Mutating a minibinder against a Thermofilum retroviral-like aspartic protease

The target was a retroviral-like aspartic protease from Thermofilum.

Target sequence: MVRVEKEIRIHKGGKVVRARALFDTGSRGSYFSDKLAEKIGYEPYDVAREVGLAVEGKTARVIGRTAVFIEVDGYLLPEEETIGVVEGLRVDAIIGLNLMEKYGIYVEGDELKFKEIPPSSAII

Starting minibinder sequence: SLEESARRLIRVYRKWVERRRAKGKLTDDEYRELISLLDEAERARDVRDMPRVIARAYRLMRRVAR

In silico complex, binder last:
Amino acid sequence: MVRVEKEIRIHKGGKVVRARALFDTGSRGSYFSDKLAEKIGYEPYDVAREVGLAVEGKTARVIGRTAVFIEVDGYLLPEEETIGVVEGLRVDAIIGLNLMEKYGIYVEGDELKFKEIPPSSAII
Amino acid sequence: SLEESARRLIRVYRKWVERRRAKGKLTDDEYRELISLLDEAERARDVRDMPRVIARAYRLMRRVAR
Repeated sequence: MVRVEKEIRIHKGGKVVRARALFDTGSRGSYFSDKLAEKIGYEPYDVAREVGLAVEGKTARVIGRTAVFIEVDGYLLPEEETIGVVEGLRVDAIIGLNLMEKYGIYVEGDELKFKEIPPSSAII
Repeated sequence: SLEESARRLIRVYRKWVERRRAKGKLTDDEYRELISLLDEAERARDVRDMPRVIARAYRLMRRVAR
């Protein structure tokens, strides 16, 4: 299990919201806290769903979802992503394995790296 | 704004494409397709369409980079 916290920017409906995200290979999914999701806007589920989250050490309640664009290290992840909203999440956001694999994001030491694209401008 | 972020990404991708072309690591067809997609994204009338077209370019760039 590898964890790094970095600032991300979240775009929805003309809004841009800054948040600190935990990049966590121990999470299969990606999630926002309910507090963060209230700032962004989200659609609630009629019935909450339960998921296992390693960072919580237990199950967590997913109470809704939101579709957003996410920026990491100043680079827009090009696809709109549907992110689950977790009631009472202790961090603002979790970026899990689903997005890290999709976009080639990995942790090396205490830094985030991109395997291919978007590359750091200094490398290419 | 989303538009600003998308335009920044287009600029990064254009640089990547040109550098790879200069190294002889893109076929003529790959180069033309990538430039066409980036031009399409830049010309999008709806700002929401910019990332969608950029994503098509991104997927091709990942395929070629392997």

Every structure and binding outcome described here was computed, and none was measured in an experiment.

The first design made two mutations in the starting binder, S to I at position 1 and A to L at position 55. By the model, it was far less likely to bind than the parent, meaning the best design so far. The binder's S1 had only grazed the target's H11 and V16, while A55, in helix 3, had rested against the target's P78 and E79. The mutant had no reliable pose, so its contacts were unknown. Leucine may have been too large for that spot, but its effect could not be separated from that of the isoleucine. Neither mutation was kept.

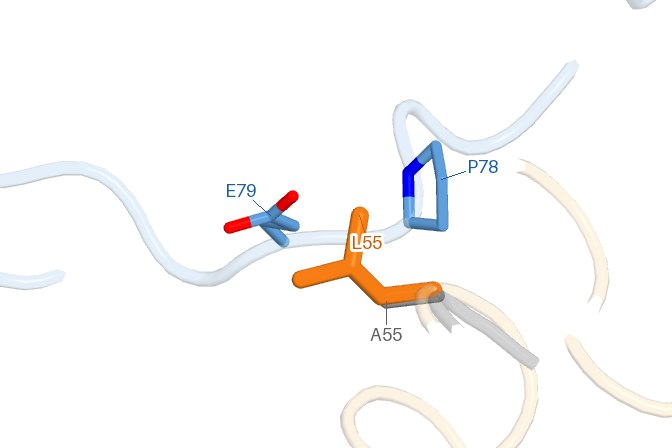
A to L at position 55, laid onto the parent's pose, with the old side chain in gray, the new one in orange and the target's P78 and E79 in blue. Dashes in these pictures mark polar contacts in a single prediction; the discussion ignores those that don't recur across predictions.

Changing M to D at position 61 was computed to be strongly unfavorable. In the parent, this helix 3 methionine lay against the target's I117, and the model could not place the mutant with confidence. Aspartate is shorter and charged, so it probably gave up a hydrophobic contact while putting a group that prefers water beside a nonpolar side chain. M61 stayed.

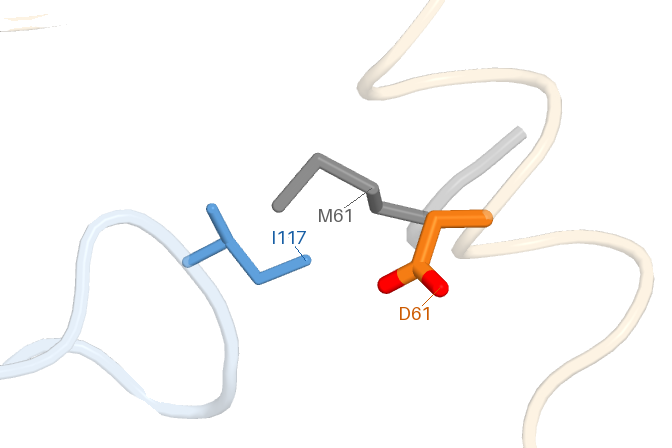
M to D at position 61, laid onto the parent's pose, with the target's I117.

The next design combined L to F at position 2 with A to H at position 55, and the model rated it less likely to bind. The binder's L2, at the start of helix 1, had nestled against the target's H11, F69 and L76. Both mutations put a rigid ring where a smaller side chain already touched the target, so crowding at either site was plausible. There was no dependable pose to check this against, and the pair was dropped.

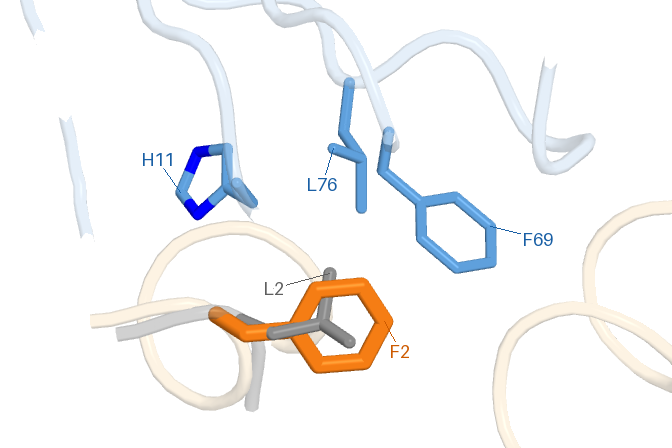
L to F at position 2, with the target's H11, F69 and L76.

Pairing S to I at position 1 with A to F at position 55 was computed to be very unfavorable, and no convincing pose emerged. Phenylalanine would have needed much more room beside the target's P78 and E79 than alanine's methyl group did. However, this design shared its position 1 mutation with the first, so the blame could not be assigned to position 55 alone. The parent was unchanged.

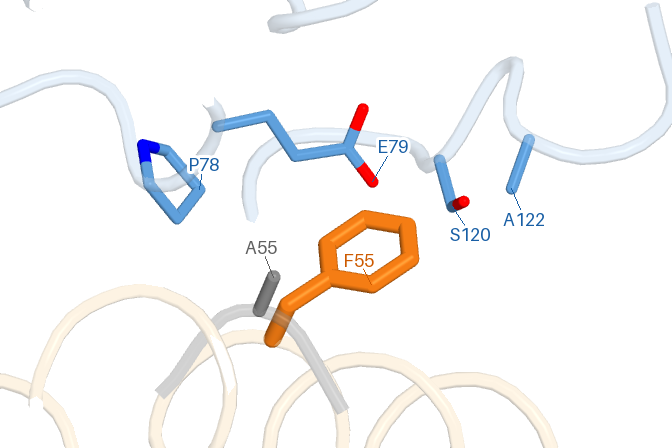
A to F at position 55, with the target's P78, E79, S120 and A122.

With A to E at position 55 as its only mutation, the binder was far less likely to bind, by the model. Its placement was uncertain, but the old contacts suggested a reason. A longer, negatively charged side chain would have sat next to the target's E79, inviting repulsion as well as crowding against the target's P78. Alanine was retained.

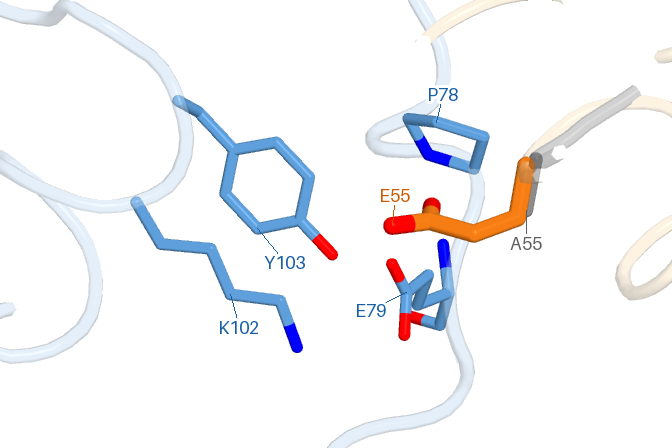
A to E at position 55, laid onto the parent's pose, with the target's P78, E79, K102 and Y103.

Mutating P to W at position 51 was computed to be highly unfavorable. The binder's P51, early in helix 3, had contacted the target's F69. Tryptophan can pair well with phenylalanine, but its broad, rigid ring needs space in the appropriate orientation, and this site may not have offered it. The mutant gave no trustworthy pose and was discarded.

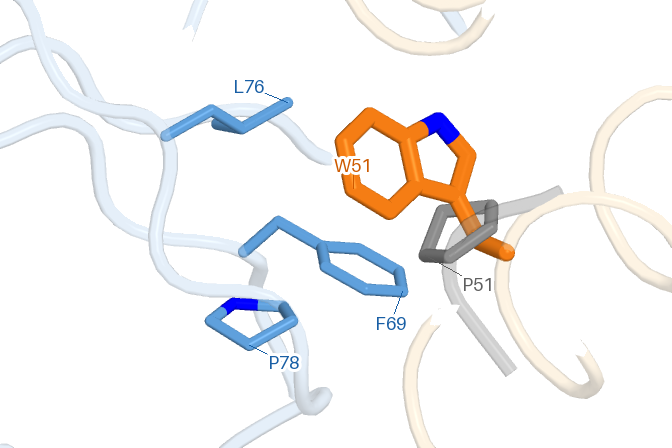
P to W at position 51, with the target's F69, L76 and P78.

Another design carried Y to R at position 13 and R to Q at position 59, and the model found it much less likely to bind. In the parent, Y13 on helix 1 leaned on the target's I117, and R59 on helix 3 formed a salt bridge with the target's E79. The first mutation traded an aromatic ring for a charge, and the second removed the charge that the salt bridge required. Either could have mattered, and no clear pose was available to tell. Both were left behind.

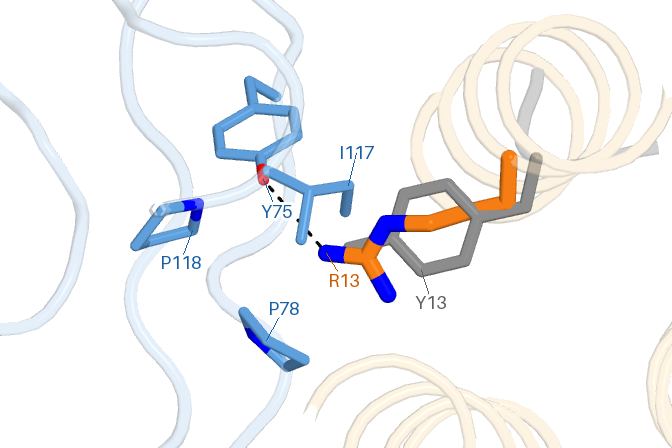
Y to R at position 13, with the target's Y75, P78, I117 and P118.

R to Y at position 19 was computed to be unfavorable. The arginine, in helix 1, had only brushed the target's S121, whereas the tyrosine settled against the target's Y75 and the binder shifted its pose. The new contact did not itself explain the decline, though the shift may have compromised the fit elsewhere. The parent kept R19.

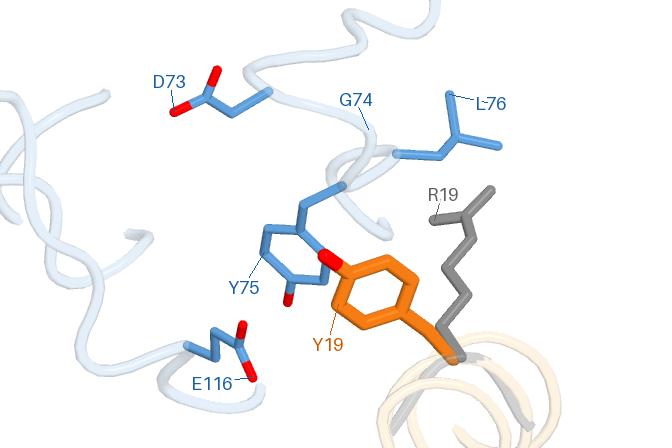
R to Y at position 19, with the old binder laid onto the new pose and the target's D73, G74, Y75, L76 and E116 drawn.

On its own, A to H at position 55 left the binder less likely to bind, by the model, and without a dependable pose. Histidine was therefore enough to cause a decline without the position 2 mutation that had accompanied it earlier. The penalty was smaller than for glutamate, which fitted the idea that space near the target's P78 and E79 was limited and that a negative charge added a further cost. It was not adopted.

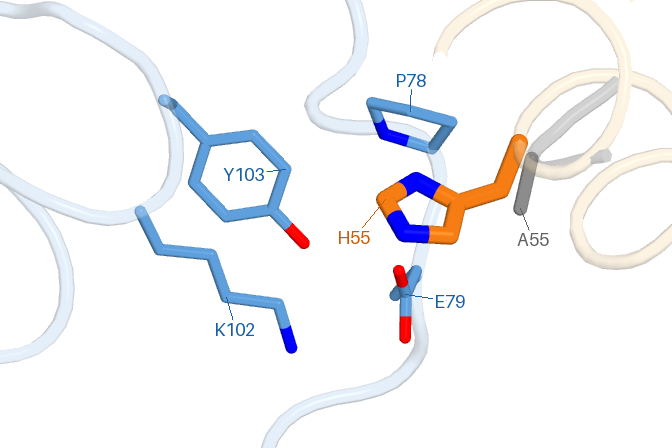
A to H at position 55, laid onto the parent's pose, with the target's P78, E79, K102 and Y103.

Changing S to P at position 5 was computed to be about neutral. The helix 1 serine had hydrogen bonded to the target's E71, while proline simply rested against it. The binder's R8 lost its salt bridge to E71 and gained contact with the target's Y75, and the binder's A55 lost contact with the target's P78. These changes may have offset each other, and proline is usually easier to accommodate near the start of a helix than in its middle. With no gain, S5 stayed.

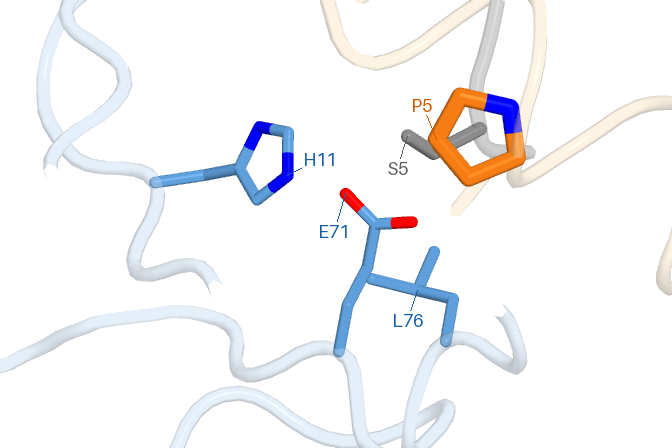
S to P at position 5, with the target's H11, E71 and L76.

A design with R to L at position 19 and I to T at position 54 was, by the model, about as likely to bind as the parent. In place of arginine's faint contact with the target's S121, L19 met the target's I124, as did the binder's K23. On helix 3, I54 had just reached the target's P78, and T54 made no lasting contact. The added contacts at I124 were either worth little or canceled by the threonine. Neither mutation was carried forward.

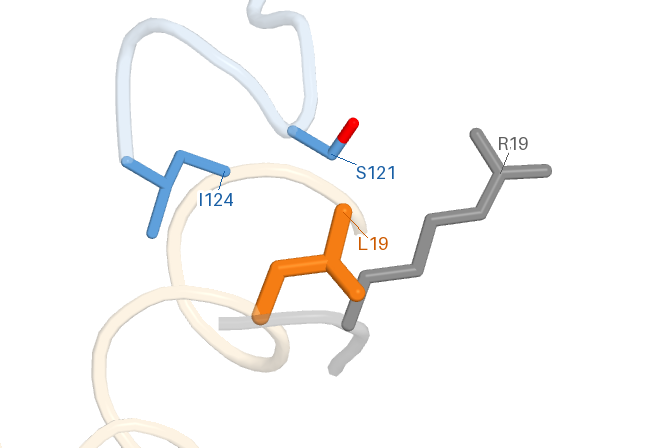
R to L at position 19, with the target's S121 and I124.

Together, Y to L at position 13 and Y to F at position 58 were computed to be unfavorable. Both binder tyrosines had touched the target's I117, and Y58, in helix 3, also lay against the target's P78 and Y103. The replacements were hydrophobic, yet the model could not settle on a pose. The ring at position 13 or either hydroxyl group might have mattered, but this design could not distinguish them. Both tyrosines remained.

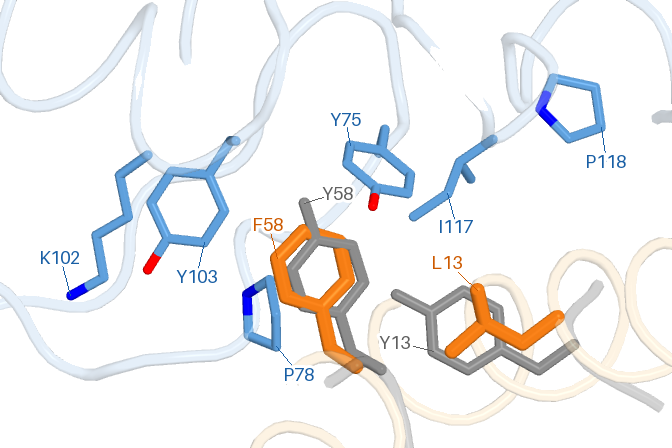
Y to F at position 58 and Y to L at position 13, with the target's Y75, P78, K102, Y103, I117 and P118.

Mutating P to M at position 51 was computed to be strongly favorable. Where proline had reached only the target's F69, methionine lay across F69, L76 and P78. Elsewhere, the binder's W16 gained a hydrogen bond to the backbone of the target's E116, and the binder's A55 lost contact with the target's P78. A slender, flexible side chain could probably follow this hydrophobic surface in a way that neither compact proline nor bulky tryptophan could. Removing proline was unlikely to be the whole explanation, since tryptophan had done that too. This design became the parent.

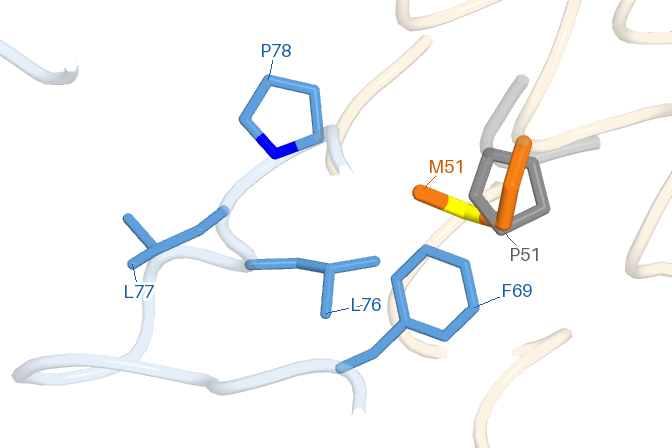
P to M at position 51, with the target's F69, L76, L77 and P78.

On that parent, L to D at position 9 and K to R at position 15 made the binder more likely to bind, by the model. L9, in helix 1, had touched the target's L76 and P78. D9 sat against the target's Y75 and L76 and hydrogen bonded to the backbone of L76. Position 15 had no persistent target contact with either side chain. Along the same helix, V12 gained contact with the target's A122, Y13 met the target's Y75, and W16 added a hydrogen bond to the target's E116. The binder's Y58 lost a hydrogen bond to the backbone of the target's K102.

A carboxylate can accept a hydrogen bond from an exposed backbone NH in a loop, which may be why aspartate suited a largely hydrophobic neighborhood. The contacts pointed toward D9, but neither mutation was tested alone, so the gain belonged to the pair. Both were carried into the new parent.

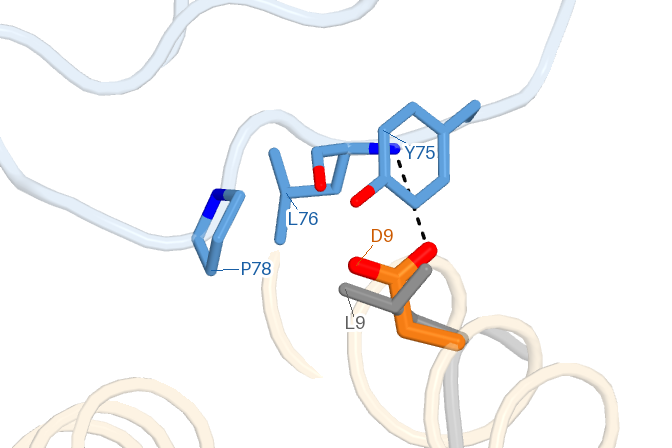
L to D at position 9, with the target's Y75, L76 and P78.

Combining S to N at position 5 with Y to S at position 58 was computed to be very unfavorable. In the parent, S5 hydrogen bonded to the target's E71 and touched its L76, while Y58 spanned the target's P78, Y103 and I117. Serine could hardly have covered the same surface as that ring, which offered a likely explanation, although asparagine at position 5 may also have contributed. The design had no reliable pose and was set aside.

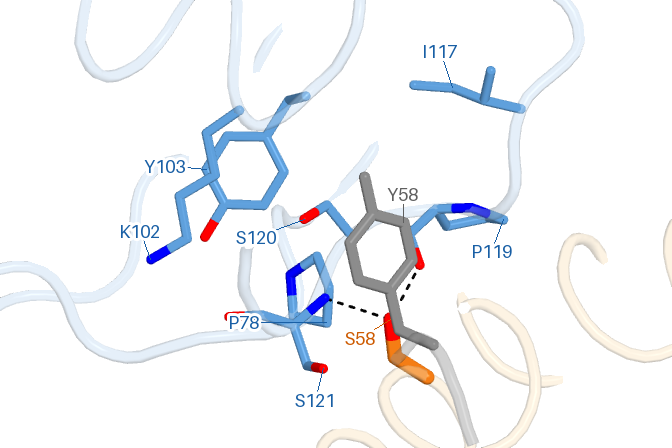
Y to S at position 58, with the target's P78, K102, Y103, I117, P119, S120 and S121.

R to K at position 19 left the modelled likelihood of binding essentially unchanged. In this parent the arginine only skimmed the target's P119, and lysine made no consistent contact. Exchanging one positive side chain for another at the edge of the interface probably disturbed little. The parent was retained.

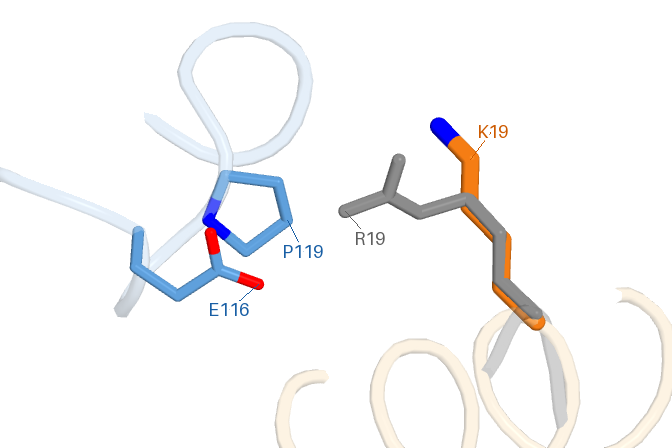
R to K at position 19, with the target's E116 and P119.

The best design overall carried P to M at position 51, L to D at position 9 and K to R at position 15. By the model it was far more likely to bind than the starting binder, and its interface was predicted with confidence.

Best sequence: SLEESARRDIRVYRRWVERRRAKGKLTDDEYRELISLLDEAERARDVRDMMRVIARAYRLMRRVAR

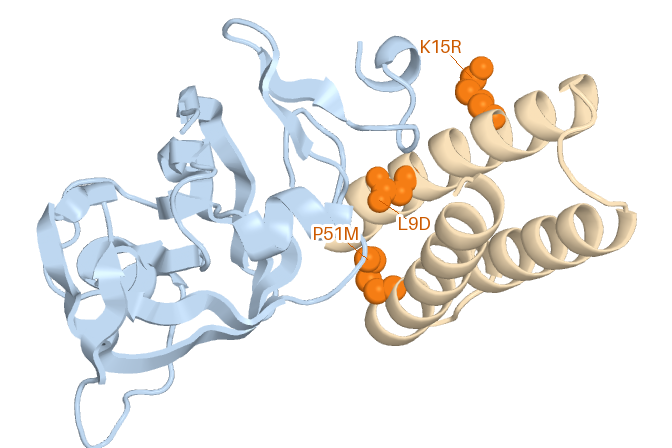
The whole final complex, with the target in pale blue, the binder in pale orange and the side chains that differ from the start (D9, R15 and M51) as orange spheres.

The predictions favored a binder whose helices 1 and 3 covered the target's hydrophobic loop residues with closely fitting side chains. Around the target's F69, L76 and P78, the clearest preference was for a long, flexible, nonpolar residue at binder position 51, where methionine worked alongside L2. Around the target's I117, the favored design used aromatic W16 and Y58 and nonpolar M61, with V12 nearby against the target's P118 and A122.

Polar contacts accompanied that packing. The binder's D9, favored together with R15, bonded to the backbone of the target's L76. Its S5, Y13, W16 and R62 hydrogen bonded to the target's E71, Y75, E116 and K102 backbone, respectively, and its positively charged R20 and R59 paired with the target's E116 and E79. Most of these were never tested individually, and the bond from S5 could be lost from the starting binder with little computed effect.

The predictions favored keeping binder position 55 small, since every design with a larger residue there fared worse. They also argued against an acidic residue at 55 or 61, tryptophan at 51 and tyrosine at 19, a peripheral position that otherwise tolerated the changes tried. Keeping the tyrosines at 13 and 58 was the safer choice by the model, although they were only ever replaced in designs with more than one mutation.